# Recognition of an ArsR-Family Regulator by a Minibinder

The surface covered by the binder spanned several helices and a pair of strands on an ArsR-family transcriptional regulator from Bacillota. It mixed arginines and lysines with a few acidic residues and patches of nonpolar surface. The 73-residue minibinder met it with three helices and a long loop.

Target sequence: MDIRELADVFKVLGDPTRLQILTLLNVRDCCVCELVPLFGISQPAVSKHLARLRTVRLVTETRRGQWVFYSINRERLKEVVAAIDPLPGLSGPLKELANRGPAPMCSAEPATGTPAAGTPTAVIKGEVR

Starting binder: LSREERRRLFDELFKLDGELQSRFSDRFWEALERNGLLALAPDGDGADDWEDDERFEDVYYEVMDEFIDLLEQ

In silico complex, binder last:
Amino acid sequence: MDIRELADVFKVLGDPTRLQILTLLNVRDCCVCELVPLFGISQPAVSKHLARLRTVRLVTETRRGQWVFYSINRERLKEVVAAIDPLPGLSGPLKELANRGPAPMCSAEPATGTPAAGTPTAVIKGEVR
Amino acid sequence: LSREERRRLFDELFKLDGELQSRFSDRFWEALERNGLLALAPDGDGADDWEDDERFEDVYYEVMDEFIDLLEQ
């Protein structure tokens, strides 16, 4: 999964209602009419959320008899998790930048009095955890 | 029927008729694609297009009206 595709998935996931819909679908499949009363929003609004989830393939639409049901796509969910841990590899100019050391001017501090000790350690490098 | 009465009728029929659900879902998906509402960030910063609820509802009710109009004939 490339960076653009991954970003699109996170745009869809960046909504509390859509996340709650996914949480429910992780328990069981649902139709649109079941979701309306649970979330207290209109049928067009539920349909919009499901369409957005379907666009990035986080849910699938199935027919049971003539009825329309929505299911979570667990394989797609695994793909998303695998795409963020580890993050996608660097390419092009970003890869070249990563192979260089920091610019000399970024490591120099002016000799002007007492060093400011207020720099948060959490901002520096990848061991911010 | 008034606009509100048409919407209430459709919502009730939608709950009771699986064939209507299936046909509406297909038509709605086609209409969303035709109106470009399935695209995500097409120009690199199209986040505002992503959350355009008015356009989405317009398409929804256009498709709904197609089904209701057939019943009134």

All structures and effects on binding described here were computed rather than measured, and may be mistaken. Each trial made substitutions in the parent, the best binder up to that point, and was compared with it.

## The second helix and the loop

Trial 1 was Q21E + A41V. The binder's Gln21 had rested on target Trp67 and hydrogen-bonded to the backbone of Val68, while the backbone of binder Ala41 had bonded to target Arg4. The pair was expected to reduce affinity sharply, and no reliable pose emerged. Glutamate lacks glutamine's amide donor, and valine could have crowded the loop, but neither could be blamed separately.

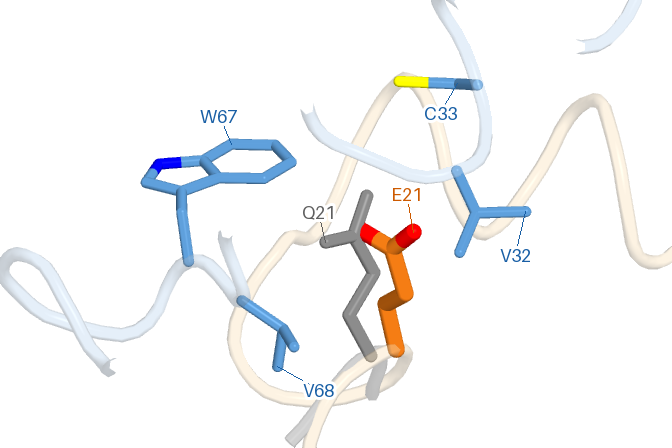
Q21E on the parent's pose near target Val32, Cys33, Trp67 and Val68, with the old side chain gray, the new one orange and target residues blue. In every panel, a dashed line is a polar contact in that particular model; the description keeps to bonds found in a majority of the models.

Trial 2, F28Y, replaced a ring that only grazed target Ser47. It was expected to enhance affinity and entered the parent. Tyr28 packed against Ser47, and binder Phe14 and Lys15 reached target Cys33, although Gln21 lost its backbone bond. A hydroxyl-bearing ring plausibly suited this polar spot better.

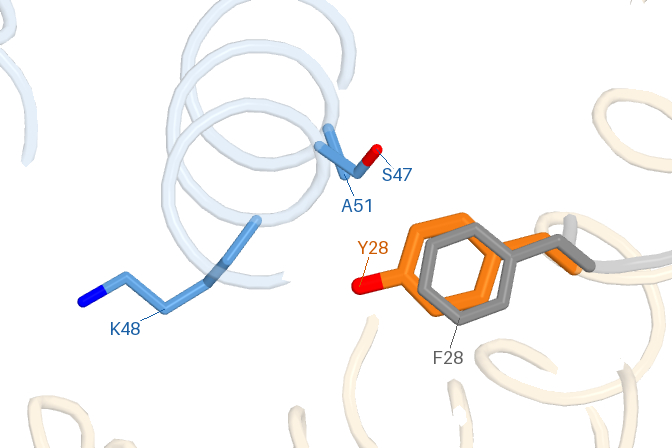
F28Y beside target Ser47, Lys48 and Ala51.

## The third helix and the first

In trial 3, D53Q removed an aspartate that had packed against target Lys48 and formed a salt bridge with it. Affinity was expected to stay about the same, and the parent was retained. Gln53 hardly reached the lysine, but the backbone of binder Asp49 now bonded to it, perhaps compensating for the lost bridge.

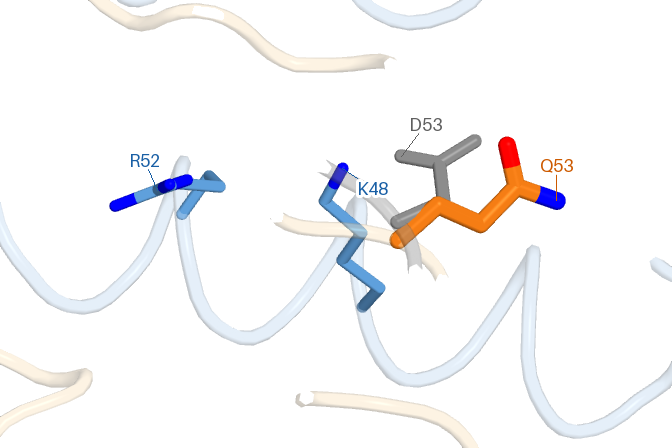
D53Q near target Lys48 and Arg52.

Trial 4, L16E, altered a first-helix leucine in slight contact with target Trp67. This substitution was expected to reduce affinity. Glu16 stayed just as peripheral, while binder Phe14 lost its packing on target Val32. Leucine may have supported the binder's own helix packing, though the contacts did not establish this.

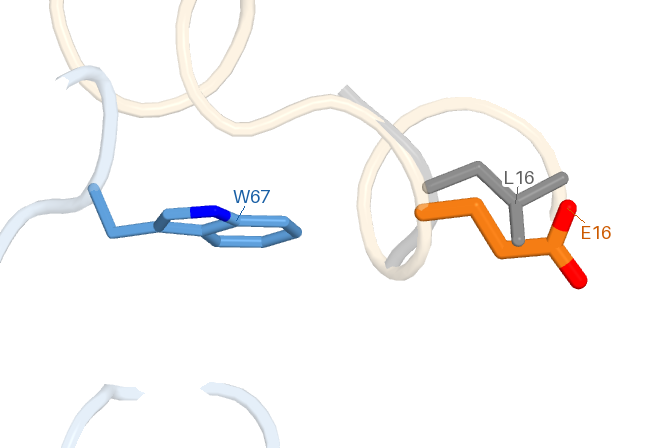
L16E beside target Trp67.

Trial 5 combined F10Y + E19G, at residues that had brushed target Gln43 and Gln66, respectively. A large reduction in affinity was expected. Tyr10 made no lasting contact and Gly19 remained marginal, but binder Phe14 left target Val32 and Cys33, and binder Ser22 stopped packing on Arg63. Glycine might have loosened the helix, or the added hydroxyl might have disturbed the fold.

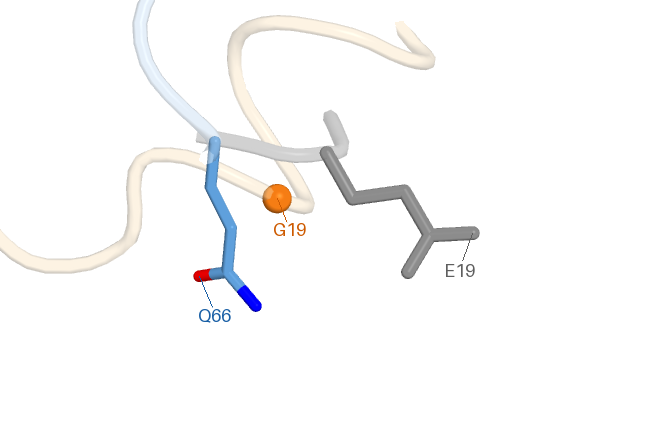
E19G near target Gln66.

## The loop and its flanking helices

Trial 6, A39V, enlarged a loop residue with no persistent target contact. Affinity was expected to be essentially unchanged, and the substitution was set aside. Valine also stayed clear of the target, which probably explained the indifference.

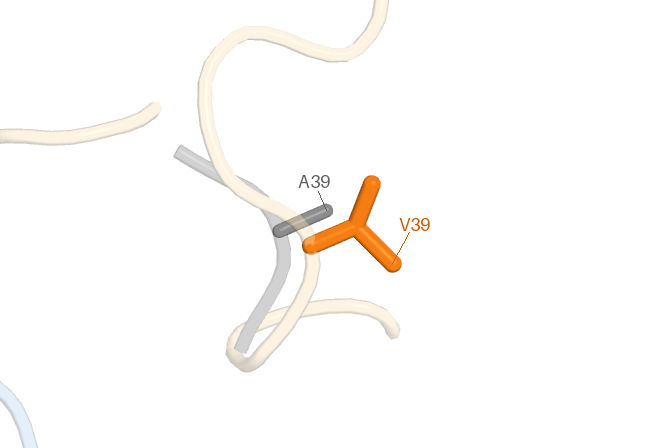
A39V, with no target residue close enough to be drawn.

Trial 7 introduced D11E + W29Y + L40P + W50E. Binder Asp11 had grazed target Gln43, and Trp29 had packed on Ala51 and Arg54. Binder Leu40 had lain against target Asp8 and Val12, and Trp50 against Lys11, Val12 and Arg52. Together the four were expected to enhance affinity, and all were carried forward.

Glu11 remained marginal, Tyr29 kept the tryptophan's partners, Pro40 packed on target Thr55, and Glu50 had no regular contact. Meanwhile, binder Asp48 formed salt bridges with target Arg18 and Lys48, and Gln21 packed on target Val68. A rearranged loop may have presented its acidic groups better to the basic surface, but no single substitution could be credited.

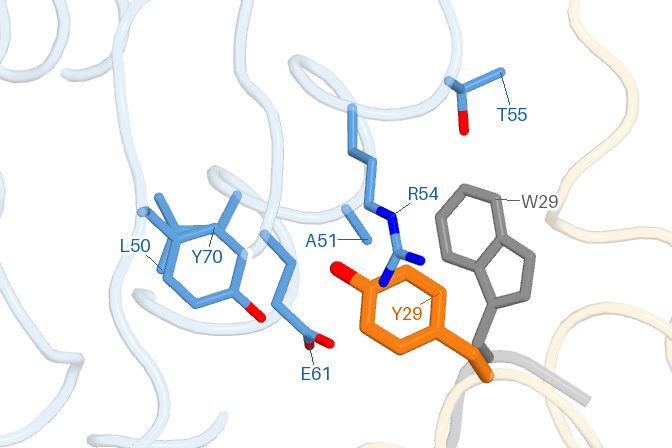
W29Y among target Leu50, Ala51, Arg54, Thr55, Glu61 and Tyr70.

## Polar contacts across the interface

Trial 8 comprised Q21R + L38A + A41I + Y60R. Binder Gln21 had packed on target Trp67 and Val68 and bonded to the latter's backbone. In the loop, Leu38 had lightly touched target Thr55, and Ala41 had skimmed Arg4 and Asp8. Binder Tyr60 had hydrogen-bonded to target Gln43 and packed on Gln43, Pro44 and Ser47. The set was expected to reduce affinity severely, and the complex could not be modelled with confidence. Arginines may have been poor replacements for two fitted side chains on an already basic surface, although the loop substitutions could also have contributed.

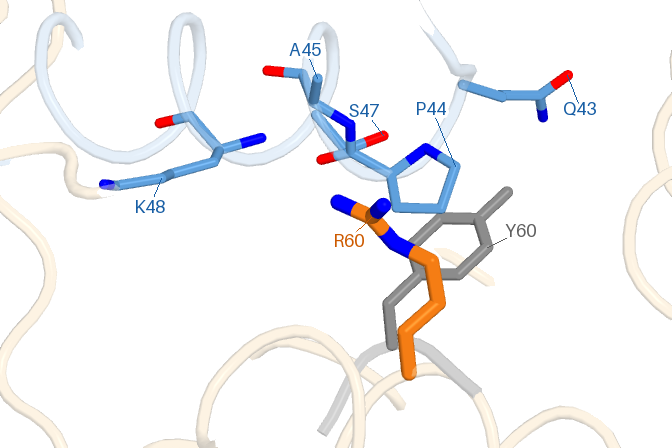
Y60R on the parent's pose, near target Gln43, Pro44, Ser47 and Lys48.

In trial 9, S25A deleted a hydroxyl that had hydrogen-bonded to target Glu61. The deletion was expected to reduce affinity. Ala25 only skirted Glu61, Arg63 and Val68, and binder Ser22 lost its bond to Arg63 while Gln21 stopped packing on Val68. The small donor apparently helped hold the second helix against the target's strands.

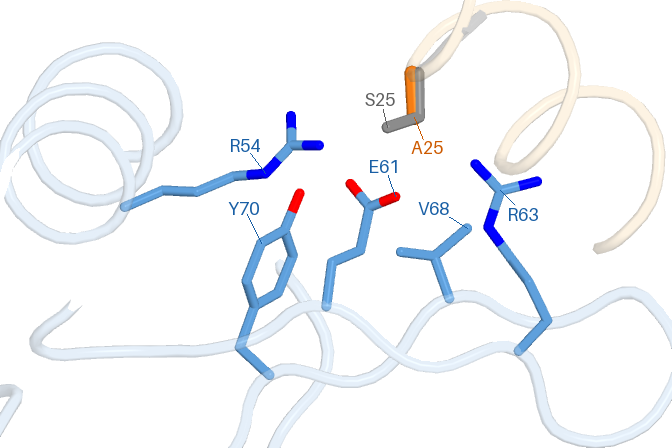
S25A near target Glu61, Arg63 and Val68.

## The margins of the site

Trial 10 paired R7I + A41G. Binder Arg7 had no stable target contact, and Ala41 had only light ones with target Arg4 and Asp8. Little change in affinity was expected, so the parent stood. Ile7 remained out of contact and Gly41 brushed target Asp8 and Lys11, suggesting that neither position bore much load in this parent.

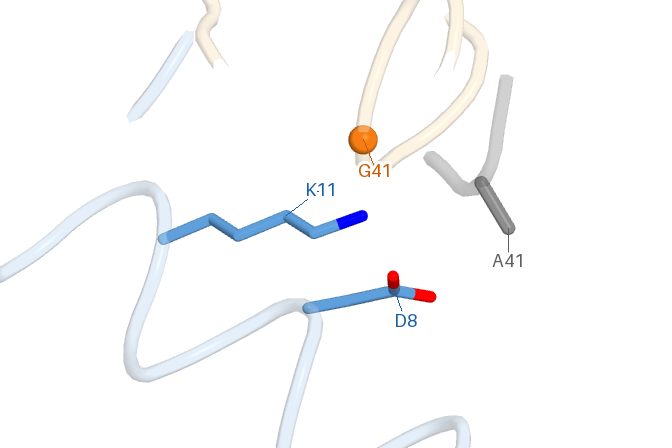
A41G near target Asp8 and Lys11, with the parent laid onto the new pose.

Trial 11, E19A + A39V, changed residues that had grazed target Gln66 and Thr55, respectively. The combination was expected to enhance affinity and became the parent. Ala19 remained peripheral, while the backbone of Val39 hydrogen-bonded to target Arg52. Valine may have steadied the remodelled loop, and alanine, unlike glycine, favors helices. Since A39V alone had been neutral in an earlier parent, the gain could have come from E19A, the new loop context, or both.

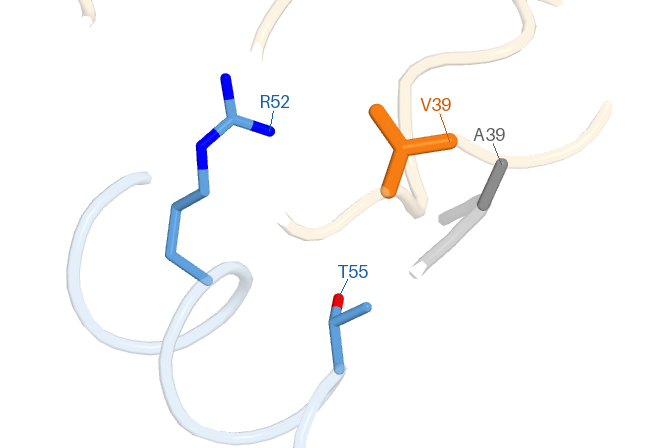
A39V beside target Arg52 and Thr55.

## The aromatic contacts and the acidic loop

Trial 12 was Y28S + Y29M. Binder Tyr28 had packed on target Ser47, and Tyr29 on Ala51 and Arg54. Replacing both was expected to reduce affinity greatly, and no dependable pose was found. A short serine and a flexible methionine probably could not reproduce the broad surface that two rings had offered the target helix.

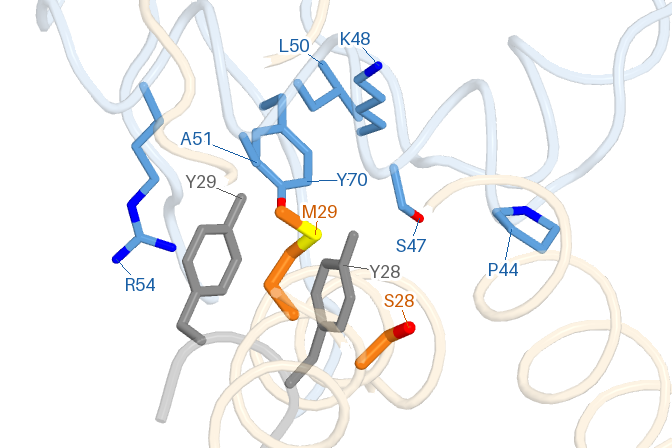
Y28S + Y29M on the parent's pose, near target Ser47, Ala51 and Arg54.

Trial 13 tested L16F + Y60H. Binder Leu16 had scarcely touched target Trp67, whereas Tyr60 had bonded to Gln43 and packed on Gln43, Pro44 and Ser47. The expected effect was reduced affinity. Phe16 stayed marginal, and His60 kept the packing on Gln43 and Pro44 but lost both the hydrogen bond and Ser47. Histidine's shorter reach was a plausible cause, though position 16 had already proved sensitive.

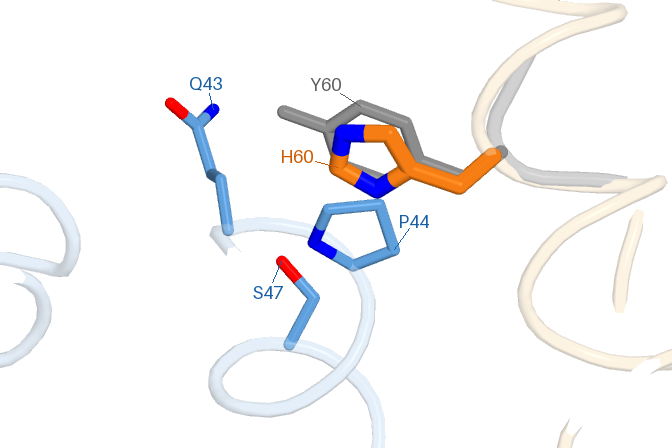
Y60H beside target Gln43, Pro44 and Ser47.

Trial 14 brought together V39I + P40T + D45K + D53F. The backbone of binder Val39 had bonded to target Arg52, and Pro40 had packed on Asp8 and Val56. Binder Asp45 had formed salt bridges with target Arg4 and Lys11, and Asp53 with Lys48. These substitutions were expected to reduce affinity markedly. Ile39 and Thr40 merely brushed target Thr55, Lys45 had no consistent partner, and Phe53 packed on target Ala45 and Lys48. Reversing a charge beside two basic residues was a likely liability, as was losing proline's rigidity.

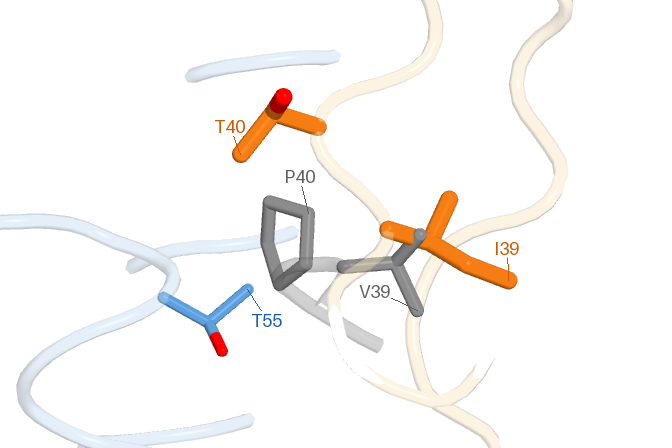
V39I + P40T near target Thr55, with the parent laid onto the new pose.

## The third helix and the strand contacts

In trial 15, E57V + Y60W changed a glutamate that had grazed target Pro44 and the tyrosine that had bonded to Gln43 and packed on Gln43, Pro44 and Ser47. Here affinity was expected to fall. Val57 packed on Pro44, while Trp60 packed on Gln43 and Pro44 and hydrogen-bonded to Ser47 instead. Binder Asp48 lost its bridge to target Arg52. The bulkier ring may have shifted the binder, or valine may have weakened its helix.

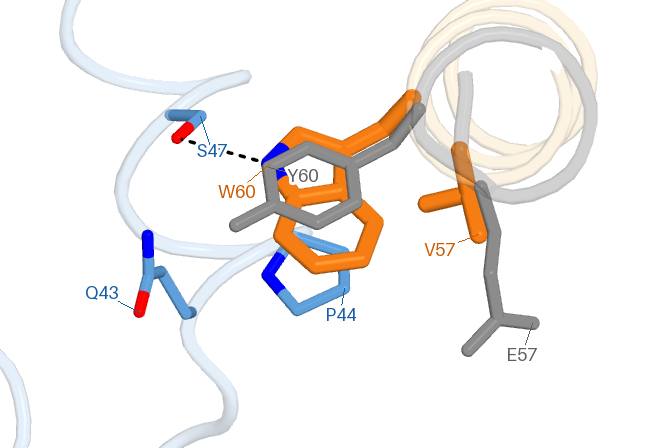
E57V + Y60W against target Gln43, Pro44 and Ser47.

Trial 16 was K15S + S22N. Binder Lys15 had packed on target Cys33, and Ser22 had hydrogen-bonded to Arg63 and the backbone of Gln66. The pair was expected to reduce affinity. Ser15 only skimmed Cys33 and Trp67. Asn22 kept both bonds and added packing on Arg63, but binder Gln21 lost its bond and packing with target Val68. The larger residue may have displaced its neighbor, although the shortened side chain at position 15 could also have mattered.

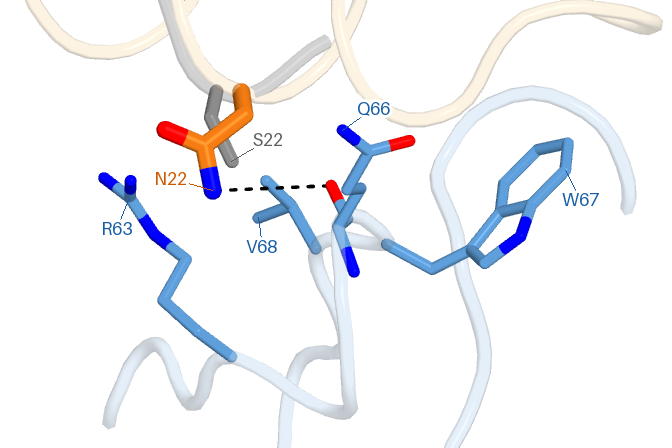
S22N among target Arg63, Gln66, Trp67 and Val68.

## The interface as a whole

The best design came from trial 11 and carried D11E + E19A + F28Y + W29Y + A39V + L40P + W50E. Its interface was modelled with confidence, and it was expected to have much higher affinity than the starting binder.

Final binder: LSREERRRLFEELFKLDGALQSRFSDRYYEALERNGLLVPAPDGDGADDEEDDERFEDVYYEVMDEFIDLLEQ

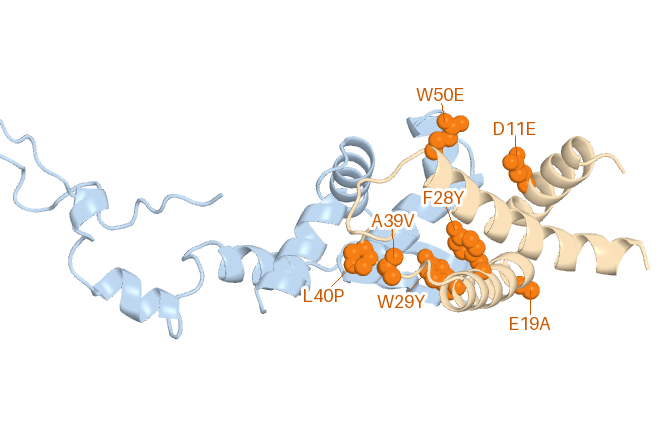
The final complex, with the target pale blue, the binder pale orange and side chains that differ from the start as orange spheres.

Against the target's strands, the predictions favored neutral polar side chains: binder Gln21 at Trp67 and Val68, Ser22 at Arg63, and above all the hydroxyl of Ser25 at Glu61, whose contribution was tested alone. Along the target helix from Gln43 to Arg54, they favored tyrosines at binder positions 28, 29 and 60, with only Tyr28 tested in isolation. The target's basic patch, formed by Arg4, Lys11, Arg18, Lys48 and Arg52, was met by binder Asp45, Asp48, Asp52 and Asp53, though Asp53 could become glutamine with little predicted effect. Val39 and Pro40 seated the loop nearby.

The predictions disfavored glutamate at binder position 16 and alanine at 25. With less certainty, because the substitutions came in groups, they also argued against charge at 21, glycine at 19, lysine at 45, branched side chains at 41, loss of the rings at 28 and 29, and replacement of Tyr60.